# Side-chain choices in a minibinder for a SinR family protein

How can one binder suit a surface where acidic side chains, which favor water or polar partners, lie near exposed hydrophobic ones? That is the problem posed by this site on a SinR family protein from Jiangella. All structures and binding outcomes here are computed predictions, with no affinity measurements behind them.

Target sequence: MAMMLVSYDAHTPGHSYDHLLDALEGFGAYWHCLDSTWLVETRMSITQVRDSLWLHMHPDDELLVVDVTGAPASWVGFTRECGDWLRDNLDRPGQT

Starting binder, 86 residues: GPDVELTDDERAAVRARIEREFAPPFAEVDATPAYKEYKRQRAERGGKAPGVPPSPAAEVNARRFLAYEEAAAEMRVKVAKRRGLI

The predicted pose of the binder on its target:
């Protein structure tokens, strides 16, 4: 299992992003508590994640995928539900 | 499969083929009351959540990604032959 941070700029006029959202919500565990940044847990490779999402995007859009498995993380300002998910699902290698 | 990097144009060609193939199954899902309700609920929560049930489009999306992977592999073979690598 890997944890992928996904961030995009996807607001091309006239293009529907419903199926991009469907793809992101189709991963096993996912987190979407920022406007255009998600965390998704997957067994897919990073290029498979990139390609599966890019299918639903416009050529003028931007997409970034980063494998953040085991990376230290810090956060502030989220609701309790959103923050609890980060605590429960992100690696805590800074505690090791 | 051959280890070649497709150009942007080659990837766009694969994407266009897959978009044509899967337009009808996606149109069927898009018309369902279940998917319309799912979208309404997603909009009501502002699109944000730390996990919700999978979209009713999840199966069609998974099939499309598999088909994309197969088509991309076919294109890599064609490109490798064109470039003399196989």
């Amino acid at each position: 299992m890997a944890m992928m941070l996904v961030s995009y700029d996807a607001h091309t006029p006239g293009h529907s992003y419903d199926h991009l959202l469907d793809a992101l919500e189709g991963f096993g565990a996912y987190w979407h508590c920022l406007d255009s940044t998600w965390l998704v847990e997957t067994r897919m490779s990073i290029t498979q994640v990139r390609d599966s999402l890019w299918l639903h995007m416009h050529p003028d859009d931007e997409l970034l995928v980063v494998d953040v498995t085991g990376a230290p993380a810090s956060w502030v300002g989220f609701t309790r539900e959103c923050g609890d998910w980060l605590r429960d699902n992100l690696d805590r290698p800074g505690q090791t | 499969g051959p280890d070649v990097e497709l150009t942007d144009d080659e990837r766009a060609a694969v994407r266009a083929r897959i978009e044509r193939e899967f337009a009808p199954p996606f149109a069927e899902v898009d018309a369902t009351p279940a998917y319309k309700e799912y979208k309404r609920q997603r909009a009501e929560r502002g699109g944000k959540a730390p996990g919700v049930p999978p979209s009713p489009a999840a199966e069609v999306n998974a099939r499309r990604f598999l088909a994309y992977e197969e088509a991309a592999a076919e294109m890599r073979v064609k490109v490798a032959k064109r470039r003399g690598l196989i």

Each variant is compared with the reference, the best design so far. Swaps are always in the binder.

## 1. K48G and F65H

Q: Loop residue K48 contacts target C33 and L34 and pairs with D35, while F65 in helix 3 rests on target M44, Q48 and S52. What do K48G and F65H do together?

A: Predicted binding is about the same, and the reference stays. G48 only brushes the target, and H65 keeps Q48. The contacts do not explain why these losses are tolerated.

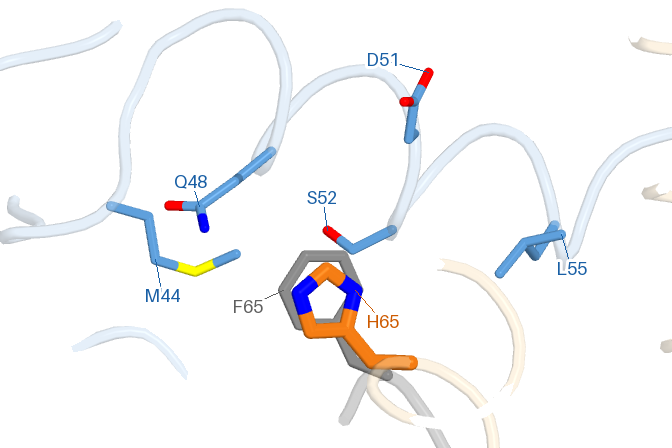
F65H near target M44, Q48 and S52, with the old side chain gray, the new one orange and target residues blue. The close-ups each come from a single predicted structure, whose polar contacts are dashed; only those that persist from model to model count as bonds in the text.

## 2. Y38Q and E69D

Q: Y38 in helix 2 hydrogen-bonds to target E25, and E69 in helix 3 lies near the like-charged target D51. How does Y38Q with E69D fare?

A: The variant is predicted to bind worse and is dropped. Its placement on the target is too uncertain to read contacts from, and neither swap can be singled out.

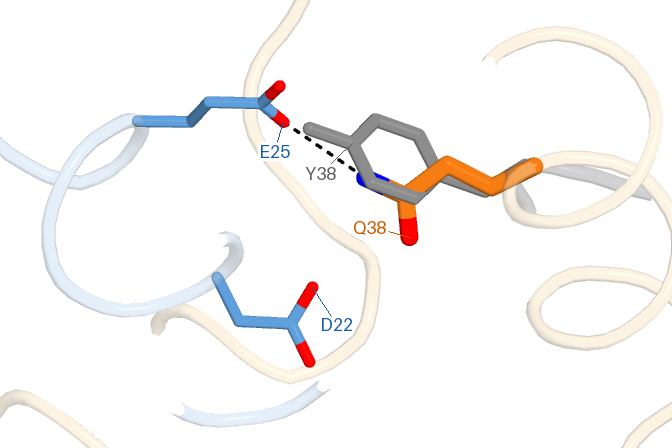
Y38Q with target D22 and E25.

## 3. R15V

Q: R15 in helix 1 leans on target L55 and hydrogen-bonds to the M57 backbone. What follows from R15V?

A: Predicted affinity hardly moves, so arginine stays. Valine cannot make the hydrogen bond but still meets L55, which may be enough to hold the position.

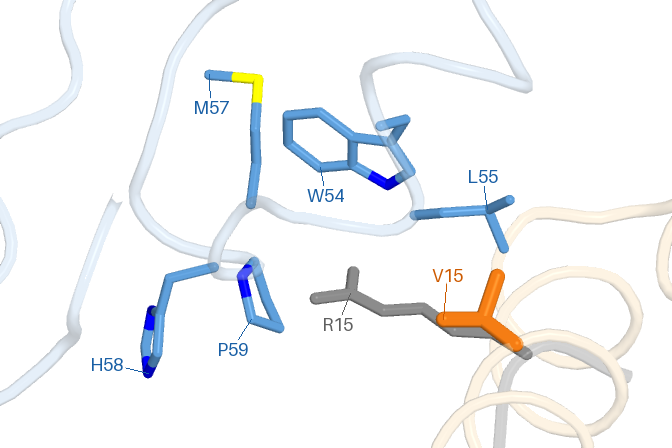
R15V with target W54, L55 and M57.

## 4. R15K

Q: From the same contacts with target L55 and M57, what does R15K do?

A: It is predicted to bind more tightly and becomes the reference. Lysine keeps both contacts, and adds packing against target W54 and a hydrogen bond to its backbone. A compact amine on a flexible chain may fit these backbone oxygens better than arginine's broad tip.

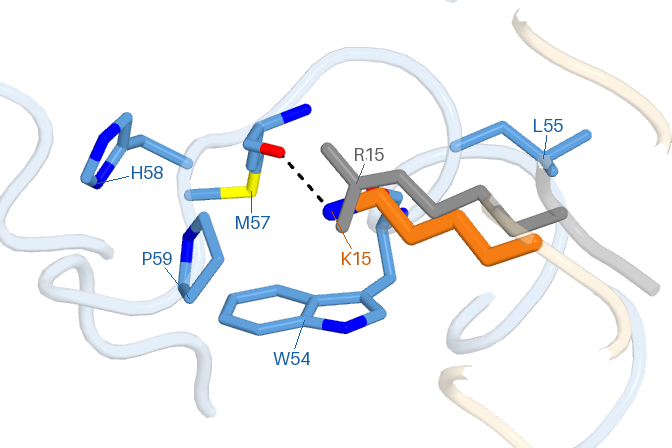
R15K with target W54, L55 and M57.

## 5. D30H and Y38H

Q: D30 in helix 1 hydrogen-bonds to target H19, as binder Y38 does to target E25. What happens with D30H and Y38H?

A: Predicted binding is greatly reduced, and neither is kept. Binder H30 lies against H19 and bonds to target D22, while H38 still bonds to E25. New backbone bonds form elsewhere, but binder K15 loses its packing on target W54, and binder R42 its bond to the target D18 backbone. The interface may shift, through either swap or both.

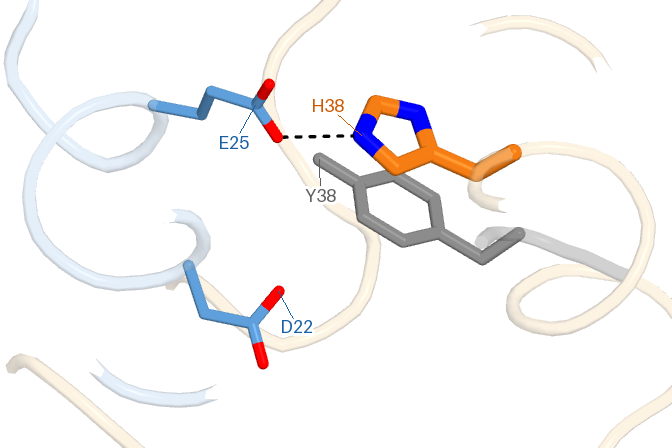
Y38H with target D22 and E25.

## 6. K48P

Q: In the current reference, loop residue K48 sits against target C33 and C82. Does K48P matter?

A: Predicted binding is essentially unchanged, and lysine stays. Proline meets target W31, E81, C82 and W85, suggesting that the loop can trade one set of contacts for another.

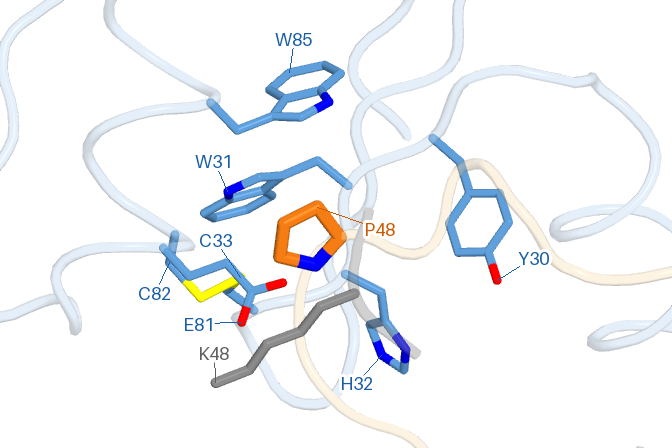
K48P with target W31, E81, C82 and W85.

## 7. A57E

Q: A57 in helix 3 only grazes target H19 and D22. What is the effect of A57E?

A: The swap is expected to hurt and is left out. Glutamate hydrogen-bonds to H19 but presses its negative charge against D22, and repulsion probably outweighs the new bond.

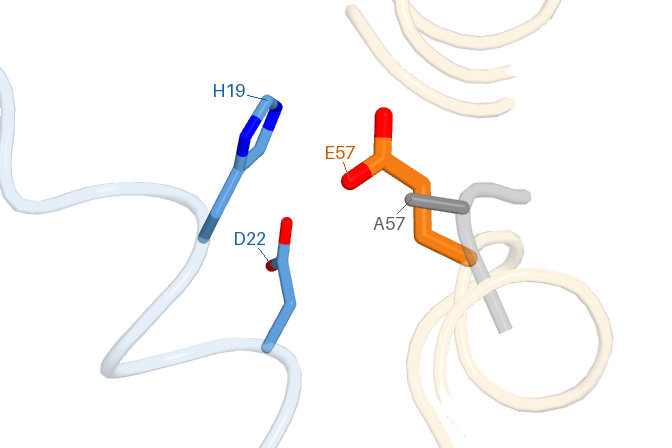
A57E with target H19 and D22.

## 8. K39R

Q: K39 in helix 2 lies against target D18 and forms a salt bridge with it. How does K39R compare?

A: Predicted affinity is similar, so the reference stands. Arginine makes the same contacts, suggesting that either positive side chain serves.

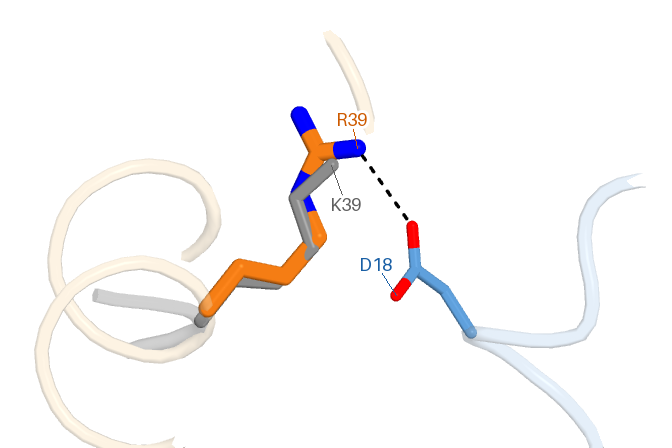
K39R with target D18.

## 9. R42E

Q: R42 in helix 2 forms salt bridges with target D18, D22 and E25, bonds to the D18 backbone and touches L21. What does R42E do?

A: This variant is predicted to bind more weakly, and arginine stays. Glutamate loses those bridges and faces the like-charged E25, which also loses its bridge to binder R45. This acidic patch appears to favor a positive partner.

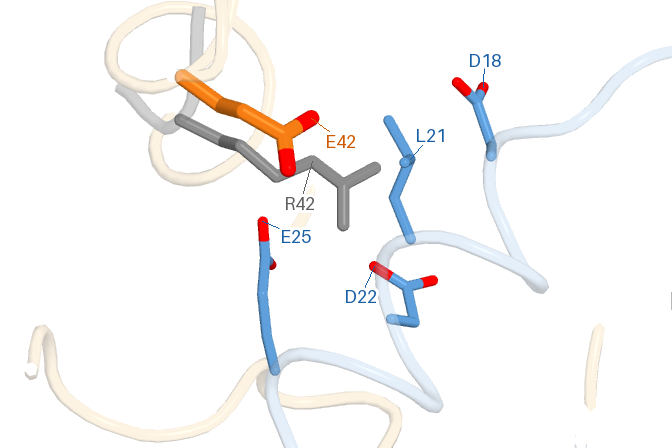
R42E with target D18, L21, D22 and E25.

## 10. E19D

Q: E19 in helix 1 makes only glancing contact with target L55 and M57. What comes of shortening it with E19D?

A: Predicted affinity is lower, so glutamate stays. Aspartate just brushes L55, while binder K15 loses its packing on target W54 and its bonds to the W54 and M57 backbone. In this design, the cost may arise indirectly, through that neighbor.

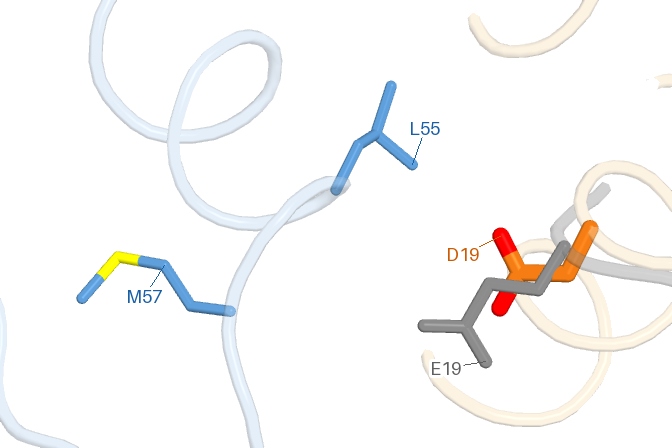
E19D with target L55 and M57.

## 11. R64M

Q: R64 in helix 3 rests on target L55 and hydrogen-bonds to its backbone. How does R64M fare?

A: Predicted binding is greatly improved, making this the reference. Methionine gives up the hydrogen bond but stays on L55, and binder F26 now meets target H56. An uncharged, flexible side chain probably suits the leucine surface better and lets nearby groups settle together.

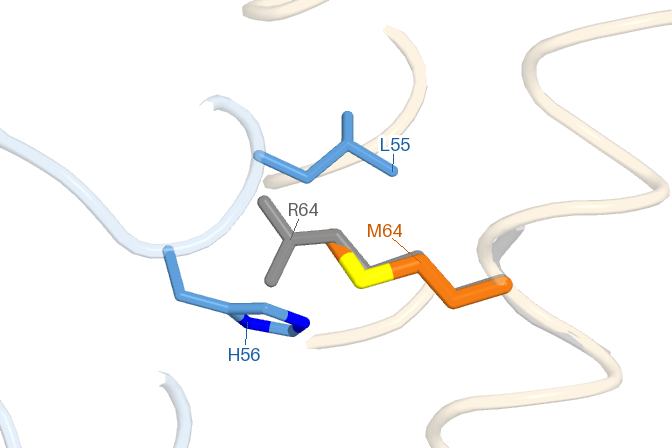
R64M with target L55 and H56.

## 12. E19D alongside M64

Q: Binder E19 still skims target L55 and M57. What does E19D do with M64 present?

A: Predicted binding is about level, and the swap is not kept. Aspartate again brushes L55, but binder K15 loses no contacts this time. The swap's cost seems to depend on its surroundings.

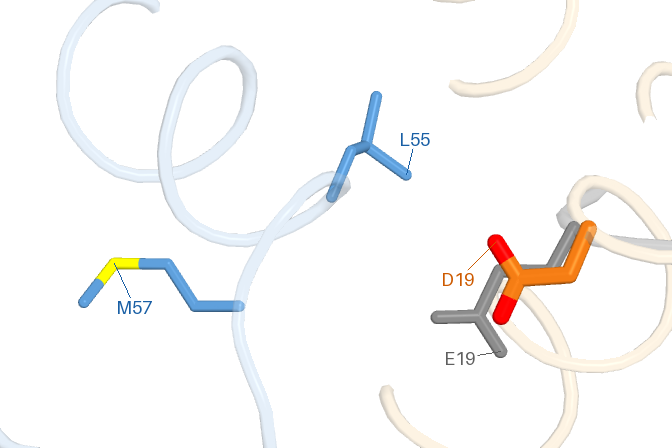
E19D with target L55 and M57.

## 13. E19K

Q: What if E19K reverses the charge at this light contact with target L55 and M57?

A: The variant is predicted to bind about as well, so E19 stays. Lysine lies against L55 and bonds to its backbone, but binder F26 loses target H56. Gain and loss may cancel.

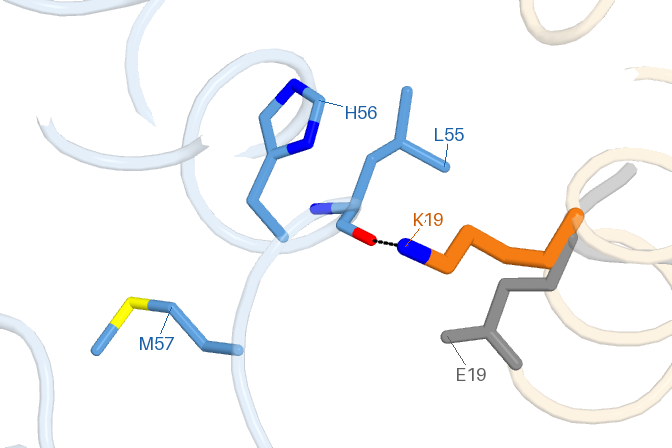
E19K with target L55, H56 and M57.

## 14. A49S and N61I

Q: Loop residue A49 scarcely reaches target Y30, and N61 in helix 3 only grazes target H19, D22, A23 and H56. What do A49S and N61I do together?

A: The variant is predicted to bind better and becomes the reference. Serine contacts target E25 and Y30, hydrogen-bonding to the latter, while isoleucine settles against D22 and A23. Binder G51 gains a backbone bond to Y30, though the bridge from binder R45 to E25 and some loop packing are lost. A closer fit at either position could explain the gain, as neither swap is tested alone.

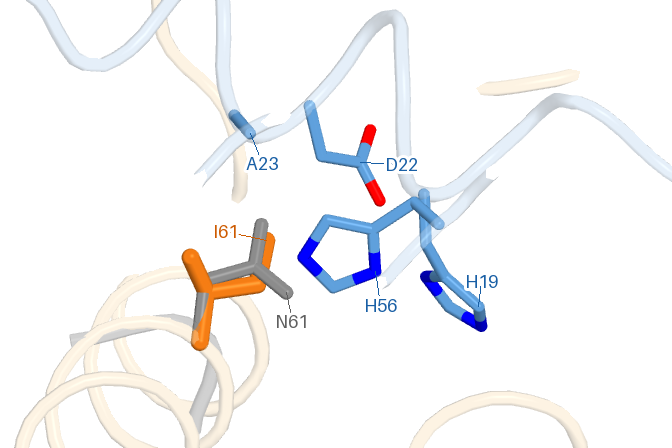
N61I with target H19, D22, A23 and H56.

## 15. E19D alongside S49 and I61

Q: Binder E19 remains at the fringe of target L55 and M57. How does E19D fare in this setting?

A: It is expected neither to help nor to hurt, and the reference holds. Aspartate grazes L55. Binder G51 loses its bond to target Y30, and binder P53 its packing on target D22 and E25, with no clear reason why this costs so little.

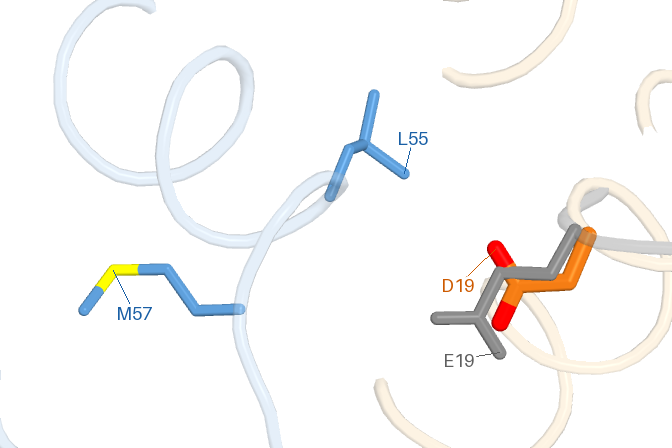
E19D with target L55 and M57.

## 16. A62E

Q: A62 in helix 3 has no lasting contact with the target. What does A62E change?

A: Predicted affinity is much the same, and alanine stays. Glutamate finds no steady partner either, so its charge probably remains in water.

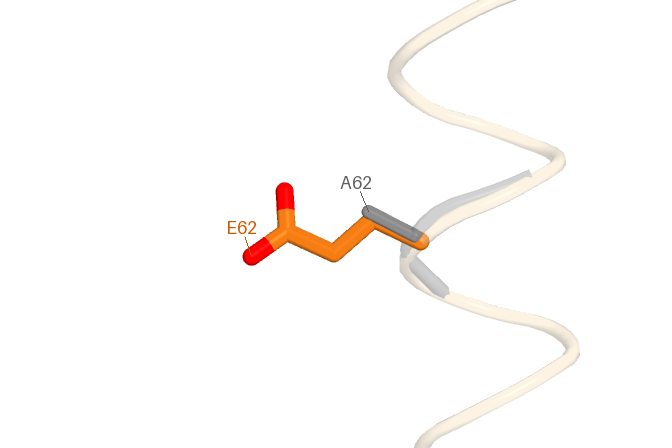
A62E, with no target residue near enough to draw.

## What this target wants from a binder

The best design carries R15K, A49S, N61I and R64M. It is predicted to bind far better than the start, with a confidently modelled interface.

Final sequence: GPDVELTDDERAAVKARIEREFAPPFAEVDATPAYKEYKRQRAERGGKSPGVPPSPAAEVIARMFLAYEEAAAEMRVKVAKRRGLI

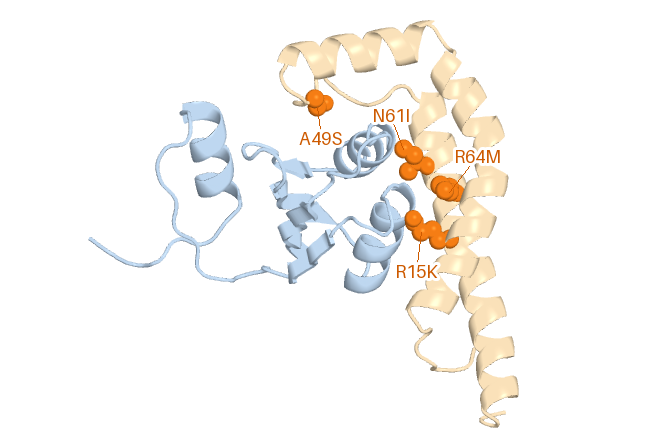
The final complex, with the target pale blue, the binder pale orange and side chains that differ from the start as orange spheres.

Against the target's acidic D18, D22 and E25, the predictions favor positive charge: arginine at binder position 42, and lysine or arginine at 39. Binder D30, Y35 and Y38 add hydrogen bonds to the same target helix.

Around target L55, they favor hydrophobic packing, above all methionine at binder position 64, accompanied by F65 and Y68. Lysine at binder position 15 combines packing with a bond to the target backbone. Serine at 49 and isoleucine at 61 are favored as a pair, offering a hydroxyl to target Y30 and a nonpolar surface to target A23.

The predictions argue against glutamate at binder positions 42 and 57, and against both paired swaps that replace Y38. Positions 48 and 62 tolerate the swaps tried, while aspartate at 19 is neutral or harmful depending on the rest of the design.